Mutations in an antibody Fv directed at the hepatocyte growth factor receptor

The target was an IPT/TIG domain of the hepatocyte growth factor receptor from Pongo abelii.

Target (residues named without a prefix): PAIYKVFPSSAPLEGGTRLTICGWDFGFRRNNKFDLKKTRVLLGNESCTLTLSESTMNILKCTVGPAMNKHFNMSIIISNGHGTTQYSTFSYV

Starting Fv (heavy chain H: and light chain L:, each numbered sequentially): VH: QVQLVQSGAEVKKPGASVKVSCKAFGYTFTNYNIHWVRQAPGQGLEWVGWINTNSGNTNYAQKFQGRVTMTRDTSISTAYMELSRLRSDDTAVYYCARYDVFRGFADIWGQGTMVTVSS VL: DIQMTQSPSSVSASVGDRVTIACRASESVDYELNWYQQRPGKAPQLLIYAADDLASGVPSRFSGSGSGTDFTLTINSLQPEDFATYYCQQAYGSRYTFGGGTKLEIK

Predicted complex (target, then binder):
Amino acid sequence: PAIYKVFPSSAPLEGGTRLTICGWDFGFRRNNKFDLKKTRVLLGNESCTLTLSESTMNILKCTVGPAMNKHFNMSIIISNGHGTTQYSTFSYV
Amino acid sequence: QVQLVQSGAEVKKPGASVKVSCKAFGYTFTNYNIHWVRQAPGQGLEWVGWINTNSGNTNYAQKFQGRVTMTRDTSISTAYMELSRLRSDDTAVYYCARYDVFRGFADIWGQGTMVTVSS
Amino acid sequence: DIQMTQSPSSVSASVGDRVTIACRASESVDYELNWYQQRPGKAPQLLIYAADDLASGVPSRFSGSGSGTDFTLTINSLQPEDFATYYCQQAYGSRYTFGGGTKLEIK
Repeated sequence: PAIYKVFPSSAPLEGGTRLTICGWDFGFRRNNKFDLKKTRVLLGNESCTLTLSESTMNILKCTVGPAMNKHFNMSIIISNGHGTTQYSTFSYV
Repeated sequence: QVQLVQSGAEVKKPGASVKVSCKAFGYTFTNYNIHWVRQAPGQGLEWVGWINTNSGNTNYAQKFQGRVTMTRDTSISTAYMELSRLRSDDTAVYYCARYDVFRGFADIWGQGTMVTVSS
Repeated sequence: DIQMTQSPSSVSASVGDRVTIACRASESVDYELNWYQQRPGKAPQLLIYAADDLASGVPSRFSGSGSGTDFTLTINSLQPEDFATYYCQQAYGSRYTFGGGTKLEIK
């Protein structure tokens, strides 16, 4: 998978912010169809909860969880069950 | 070998606090989160919360908000769960588990720590 | 928090039987559902993750299915070592929940 854009690039500590992640190859092929079943979006070692109904192989929509402290330049990691990619521009403010 | 080793059994009175430790062996501690799960005698599993061992960030089940605190000490690869204002229905075996965030499951479990709360 | 309802609470079956255990979530968890097996006196062990993927070393007689709110664990050709309690667990979002468990007893 690959990422070329993430917005917003920051979120408040309370969580609930919806991120849009633009890229390609976010899923994997099953029965000659691509799906997102094994796709995970992580902020460091924490999940960004995917909304599968609004997500595609090129656009992921996910909701961040709460954080206790501000964190700057966190890694967004996408795993599609086959490979991973990283994009380092997200912050909790 | 990969394992989680927990502190020994505790007996507490209502109103007290308990702190259970979970020491990790055989892997890089900060690469995996630690989840805490409890089981009252004869009852099912109940998720208590998790701690991100790298950042220290935590998340707790709603029923434990305000009573549980999860911490870790990365220098000794140890996670802790402290439960305050204990009551008799907190009597349970408390497990820690290593959580694989990439695949979304707990893959290594500690042996469990029995906490008994009685007057 | 998302509620997980597991049924039946217990089942008695014979070796060789097919057993089906249901798990229902109060709201959609997509495919974020795991099944754990717990033998008496032991910590839980993972059986199935992502609704239908077998964990390493788990016999093929175990299978999972479902998505969204309704999930099923099936054990084909029950063996004596399958006597245990089975738990579903949702891993959606930031807070997780176990089902109430299903105790499987061998007749």

All structures and binding outcomes were computed, and none came from measurement.

Round 1 introduced H:F102K + L:S94H. H:Phe102 lay against Leu42, Ile77, Ser79 and Thr84, with a backbone hydrogen bond to Arg40, while L:Ser94 grazed Gly65 and Pro66. Under these mutations, predicted binding was better, and the variant became the template for further changes. H:Lys102 kept only the Arg40 and Leu42 contacts. L:His94 rested on Gly65 and hydrogen-bonded to its backbone, which may have outweighed the lost packing, although neither mutation was tested alone.

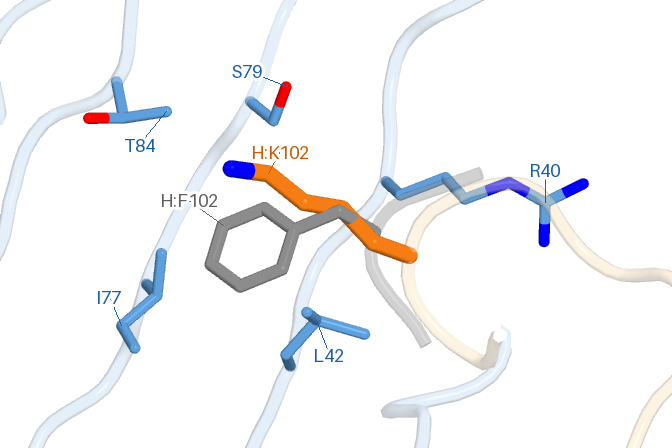
H:F102K with Arg40, Leu42, Ile77, Ser79 and Thr84, showing the old side chain in gray, the new in orange and target residues in blue. The close-ups each come from a single predicted structure, whose polar contacts are dashed; the text goes by what most predictions agree on, which may be fewer bonds.

Round 2 tested H:R103E + L:D53R. The H:Arg103 backbone bonded to Arg40, and L:Asp53 formed salt bridges with Lys37 and Lys38. With both mutations present, the Fv's hold was predicted to loosen greatly, and the template was kept. No reliable binding mode emerged. Charge repulsion was plausible, since an arginine faced the lysines and a glutamate was introduced near Arg40.

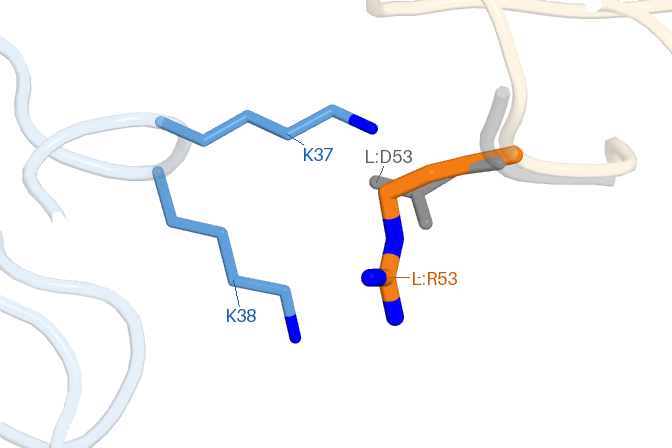
L:D53R with Lys37 and Lys38.

Round 3 combined H:N52K + L:D53W, replacing the same aspartate and an asparagine that packed against and hydrogen-bonded to Glu46. The pair probably left the Fv binding far less tightly, according to the prediction, and was dropped. The complex could not be modelled confidently. Tryptophan cannot form salt bridges, and lysine may have been too long to fit beside Glu46 despite its complementary charge.

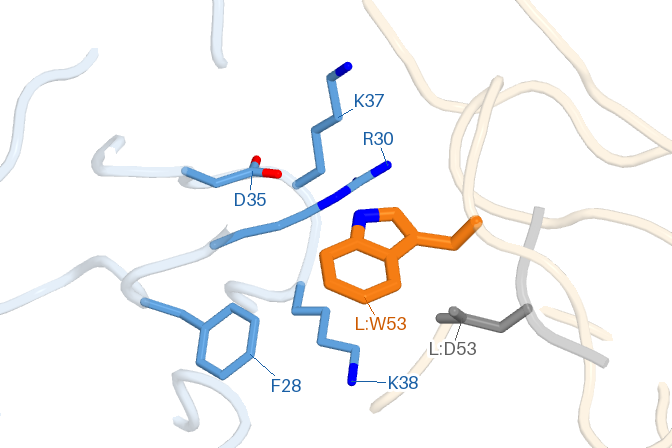
L:D53W with Asp35, Lys37, Lys38 and nearby target residues.

Round 4 examined L:A50W + L:G93S. The L:Ala50 backbone bonded to Lys37, and L:Gly93 brushed Ser47 and Thr49. In this Fv, the mutations reduced predicted binding and were not retained. L:Trp50 kept its bond and leaned on Lys38 and Arg40, L:Ser93 made no lasting contact, and the L:Tyr92 backbone gained a bond to Thr49. These added contacts did not explain the decline.

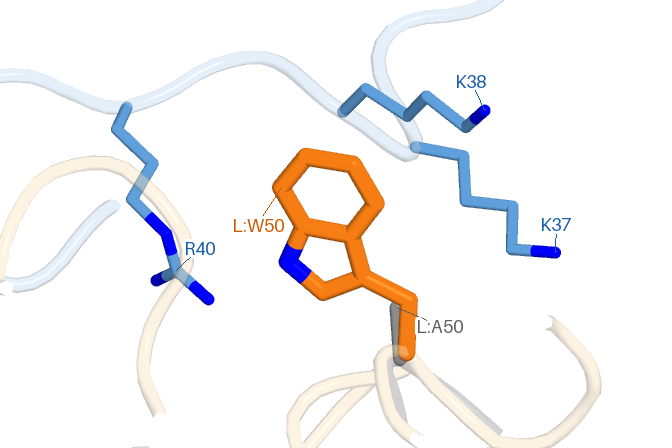
L:A50W with Lys37, Lys38 and Arg40.

Round 5 applied H:Y32A + L:Y92H + L:G93L. L:Tyr92 lay on Thr49 and bonded to the Leu50 backbone, whereas H:Tyr32 only skimmed Asn45, as L:Gly93 did Ser47 and Thr49. The combination sharply weakened predicted binding and was discarded. Its placement on the target was uncertain. Loss of the L:Tyr92 contacts or crowding by leucine could have contributed.

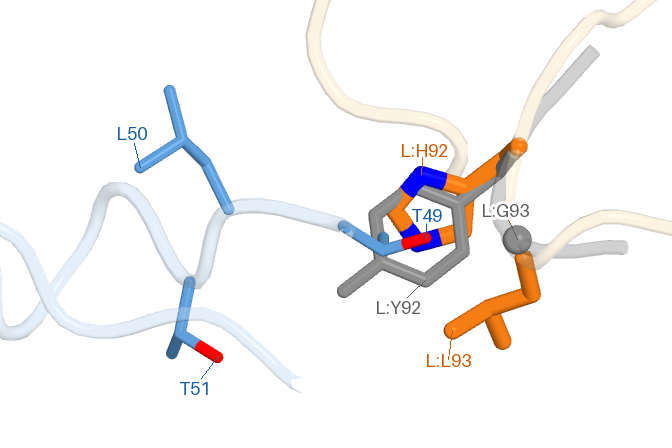
L:Y92H + L:G93L with Thr49, Leu50 and Thr51.

Round 6 made H:R103K + L:H94G, altering the residues bonded to Arg40 and Gly65, respectively. The variant's modelled engagement faded, so the template stood. H:Lys103 preserved the backbone bond, but L:Gly94 lost Gly65 and scarcely reached Thr49, suggesting that the histidine had been useful.

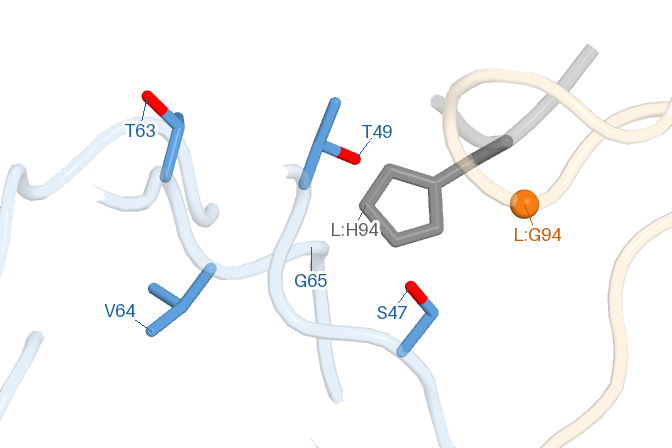
L:H94G with Ser47, Thr49, Thr63, Val64 and Gly65.

Round 7 paired H:R103F + L:D30M. H:Arg103 bonded to Arg40, and L:Asp30 sat against Leu52. Under this pair, computed binding was worse, and neither mutation was kept. L:Met30 reached both Leu50 and Leu52, while H:Phe103 lost the hydrogen bond. The extra nonpolar contact was apparently insufficient compensation.

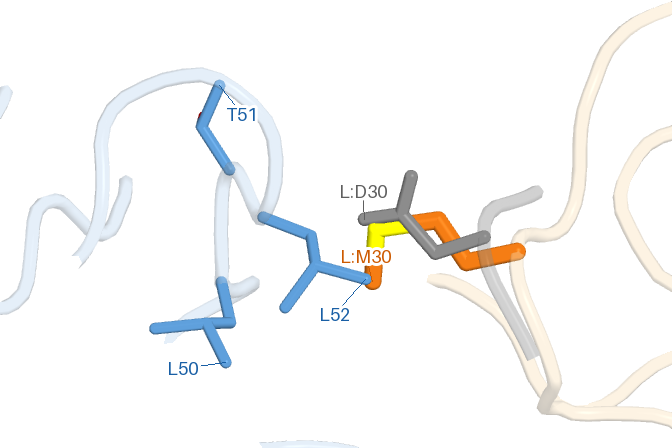
L:D30M with Leu50, Thr51 and Leu52.

Round 8 tested H:R103E + L:G93Y, again changing the partner of Arg40 and the glycine near Ser47 and Thr49. With these in place, the hold was expected to loosen, and the template remained. H:Glu103 kept the backbone bond, and L:Tyr93 only grazed Thr49. H:Lys102 gained contact with Ser79, the L:Tyr92 backbone bonded to Thr49, and L:His94 shifted its packing from Gly65 to Pro66. The bulky tyrosine may have distorted its loop.

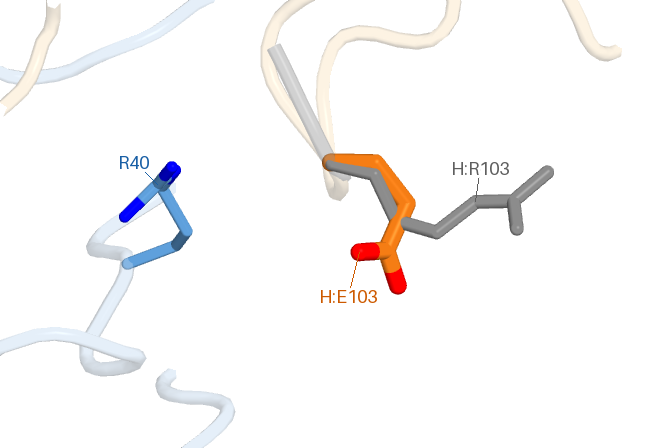
H:R103E with Arg40.

Round 9 introduced H:N52T + L:D53Q at the asparagine bonded to Glu46 and the aspartate bridging Lys37 and Lys38. The prediction was that these left the Fv binding much less tightly, and they were rejected. No dependable pose was found. Polarity alone seemed inadequate, since glutamine lacks aspartate's charge and threonine lacks asparagine's reach.

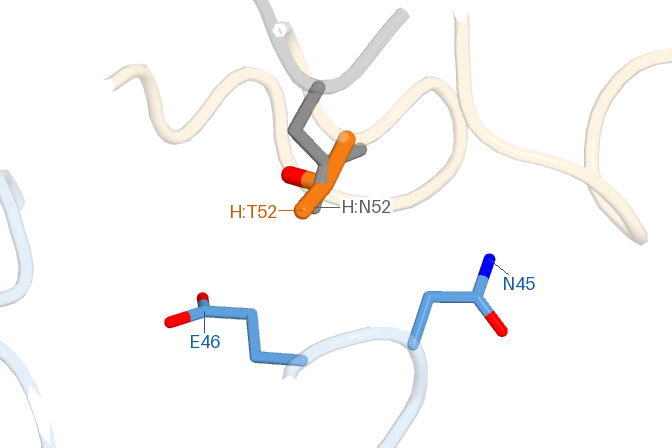
H:N52T with Asn45 and Glu46.

Round 10 examined H:N52F + H:V101Y. Both original residues touched Glu46, and H:Val101 also met Asn45. In this Fv, the pair greatly reduced predicted binding and was set aside. The binding geometry was unresolved, but the aromatic rings may have crowded this polar patch, and phenylalanine could not replace the side-chain hydrogen bond.

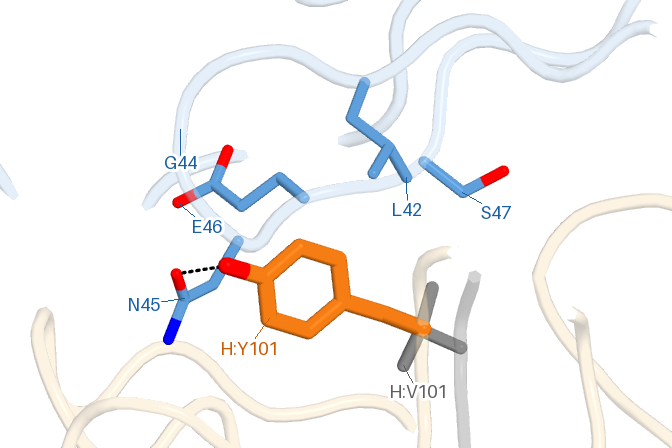
H:V101Y with Leu42, Gly44, Asn45, Glu46 and Ser47.

Round 11 combined H:N57Q + L:G93M. H:Asn57 packed against Glu46 and Ala67 and bonded to Glu46 and the Met68 backbone, while L:Gly93 lightly touched Ser47 and Thr49. The mutations severely weakened computed binding and were abandoned. No trustworthy complex resulted. The longer amide may have misaligned the hydrogen bonds, or methionine may have fitted poorly.

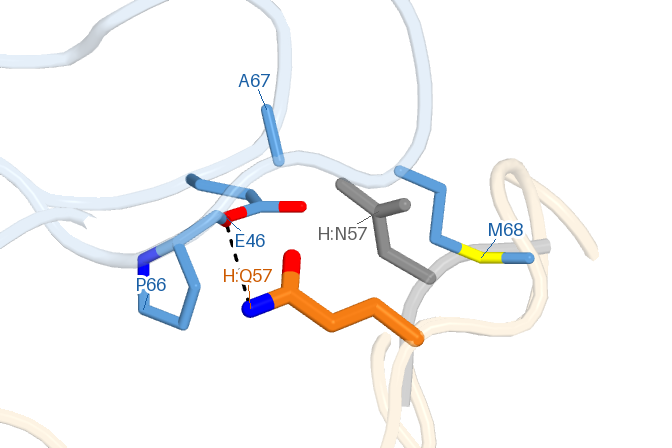
H:N57Q with Glu46, Pro66, Ala67 and Met68.

Round 12 applied L:Y92E + L:G93E to the tyrosine contacting Thr49 and Leu50 and the glycine skimming Ser47 and Thr49. The variant's predicted engagement fell steeply, and the template was unchanged. The Fv could not be placed with confidence. Adjacent carboxylates probably suited this uncharged patch poorly.

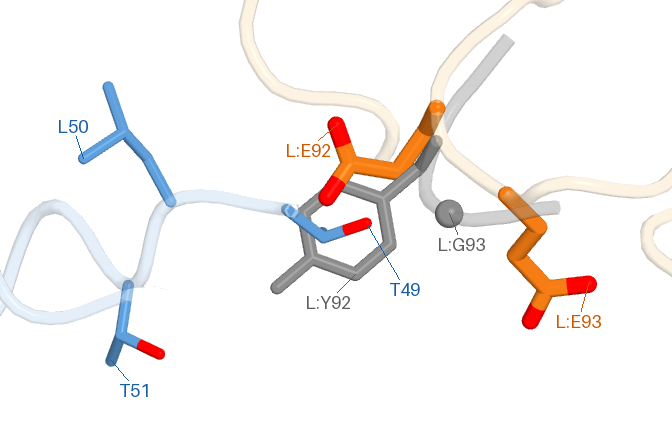
L:Y92E + L:G93E with Thr49, Leu50 and Thr51.

Round 13 made H:V101I + L:Y92V, replacing that tyrosine and the valine against Asn45 and Glu46. Under these mutations, modelled binding was far worse, and both were dropped. H:Ile101 added Leu42 packing and a backbone bond to Arg40, and L:His94 gained Ser47. However, L:Val92 lost the Leu50 bond and hardly reached Thr49, making removal of the tyrosine the likelier cause.

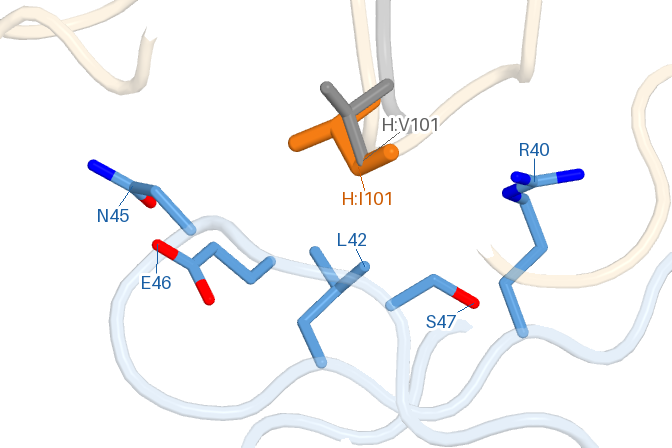
H:V101I with Arg40, Leu42, Asn45, Glu46 and Ser47.

Round 14 tested H:N59V + H:K102Y. H:Asn59 grazed Pro66, and H:Lys102 contacted Arg40 and Leu42. With both present, the hold was predicted to stay about the same, and the template was retained. The new residues reproduced those contacts, although H:Val101 lost Glu46. Position H:102 appeared tolerant, perhaps because its hydrogen bond used the backbone.

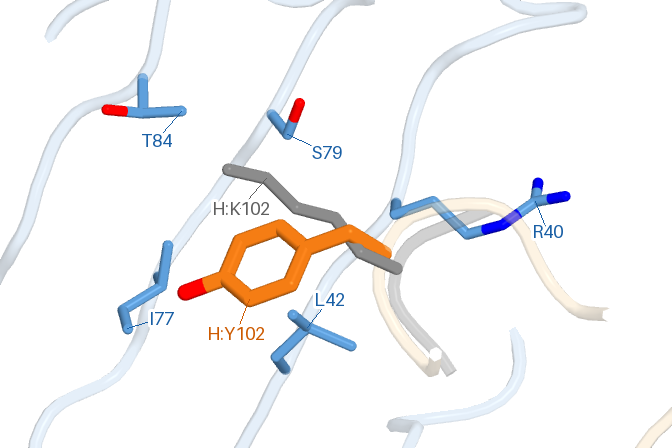
H:K102Y with Arg40, Leu42, Ile77, Ser79 and Thr84.

Round 15 paired H:N31T + L:A91I. H:Asn31 brushed Asn45, and L:Ala91 had no consistent target contact. By prediction, the mutations left the Fv binding more tightly, and this variant became the template. H:Thr31 still only brushed Asn45, and L:Ile91 just reached Arg40. Such marginal contacts did not account for the gain.

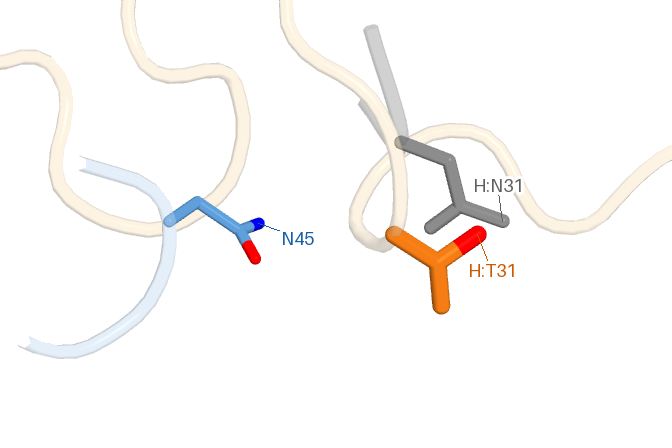
H:N31T with Asn45.

Round 16 introduced H:S55T + H:T58A + H:V101A. H:Ser55 and H:Thr58 lightly touched Glu46 and Met68, respectively. In this template, H:Val101 lay against Leu42, Asn45 and Glu46, with a backbone bond to Arg40. Here the combination boosted predicted binding and became the template. H:Thr55 met His71, H:Ala58 settled against Met68, and H:Ala101 kept only Leu42. New hydrogen bonds joined H:Asn52 to Asn45 and the L:Gly93 backbone to Thr49. The two smaller side chains may have allowed closer seating, but individual effects were not separated.

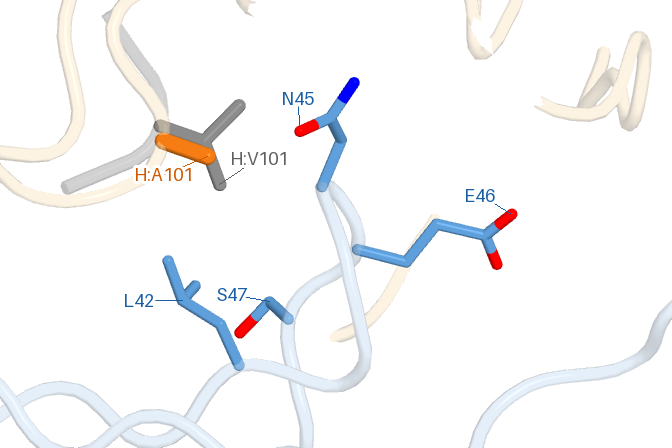
H:V101A with Leu42, Asn45, Glu46 and Ser47.

Round 17 examined H:N33Q + H:R103K + L:D30N. H:Asn33 lay against Asn45 and bonded to its backbone, H:Arg103 now only grazed Arg40, and L:Asp30 touched Leu52. The variant's computed engagement remained roughly steady, and it was not adopted. H:Gln33 kept the bond without the packing, and H:Lys103 stayed peripheral. L:Asn30 added a bond to the Leu50 backbone while L:Gly93 lost its bond to Thr49, so gains and losses may have cancelled.

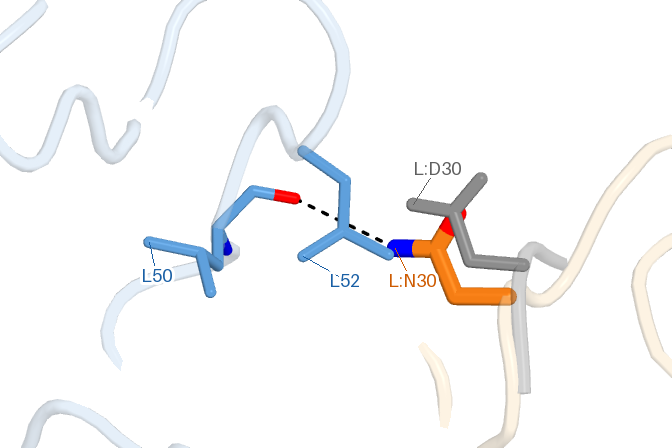
L:D30N with Leu50 and Leu52.

Round 18 combined H:N33S + H:N57I. H:Asn33 bonded to the Asn45 backbone, and H:Asn57 to Glu46 and the backbones of Pro66 and Met68. The pair greatly weakened predicted binding and was rejected. H:Ser33 scarcely reached Asn45, H:Ile57 lay against target Ala67, His71 and Tyr92, and H:Asn52 lost its Glu46 packing. H:Asn59 gained Pro66, which L:His94 exchanged for bonds to Thr49 and the Thr63 backbone. These contacts apparently could not replace the asparagines' hydrogen bonds.

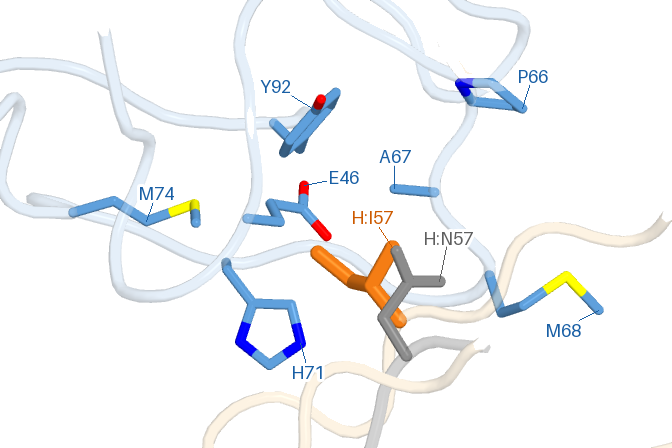
H:N57I with Glu46, Pro66, Ala67, Met68, His71 and nearby target residues.

The best design came from round 16 and carried H:N31T + H:S55T + H:T58A + H:V101A + H:F102K + L:A91I + L:S94H. It was predicted to bind far better than the starting Fv, with moderate confidence in the modelled interface.

Final Fv: VH: QVQLVQSGAEVKKPGASVKVSCKAFGYTFTTYNIHWVRQAPGQGLEWVGWINTNTGNANYAQKFQGRVTMTRDTSISTAYMELSRLRSDDTAVYYCARYDAKRGFADIWGQGTMVTVSS VL: DIQMTQSPSSVSASVGDRVTIACRASESVDYELNWYQQRPGKAPQLLIYAADDLASGVPSRFSGSGSGTDFTLTINSLQPEDFATYYCQQIYGHRYTFGGGTKLEIK

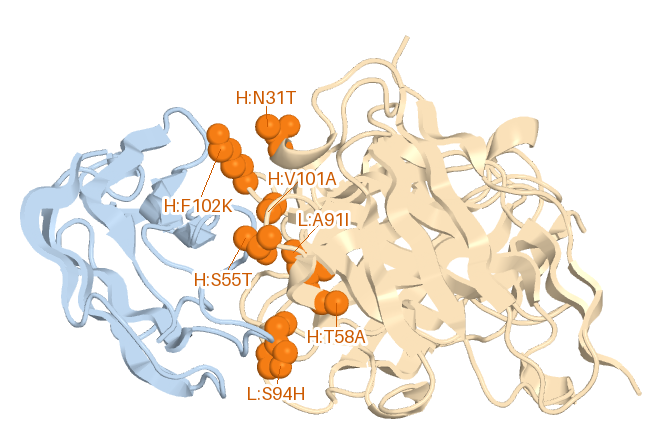
The final complex, with the target in pale blue, the Fv in pale orange and side chains differing from the start as orange spheres.

Overall, the predictions favored asparagines at H:52 and H:57 and an amide at H:33, hydrogen-bonding to Asn45, Glu46 and the Pro66 to Met68 backbone. They also favored an acidic L:Asp53 facing Lys37 and Lys38, and L:Tyr92 on Thr49. The salt bridges from L:Asp52 to Lys37 and L:Glu32 to Arg40 persisted but were never varied. Around this core, the preferred design had alanines at H:58 and H:101 against Met68 and Leu42, threonine at H:55 against His71, and histidine at L:94 against Pro66. Either lysine or tyrosine served at H:102 against Leu42.

The predictions argued against replacing H:Asn52, H:Asn57, L:Asp53 or L:Tyr92, which always accompanied a large decline, and against enlarging L:Gly93 or the residue at H:101. Because every round changed several residues, these preferences remained inferences from combinations.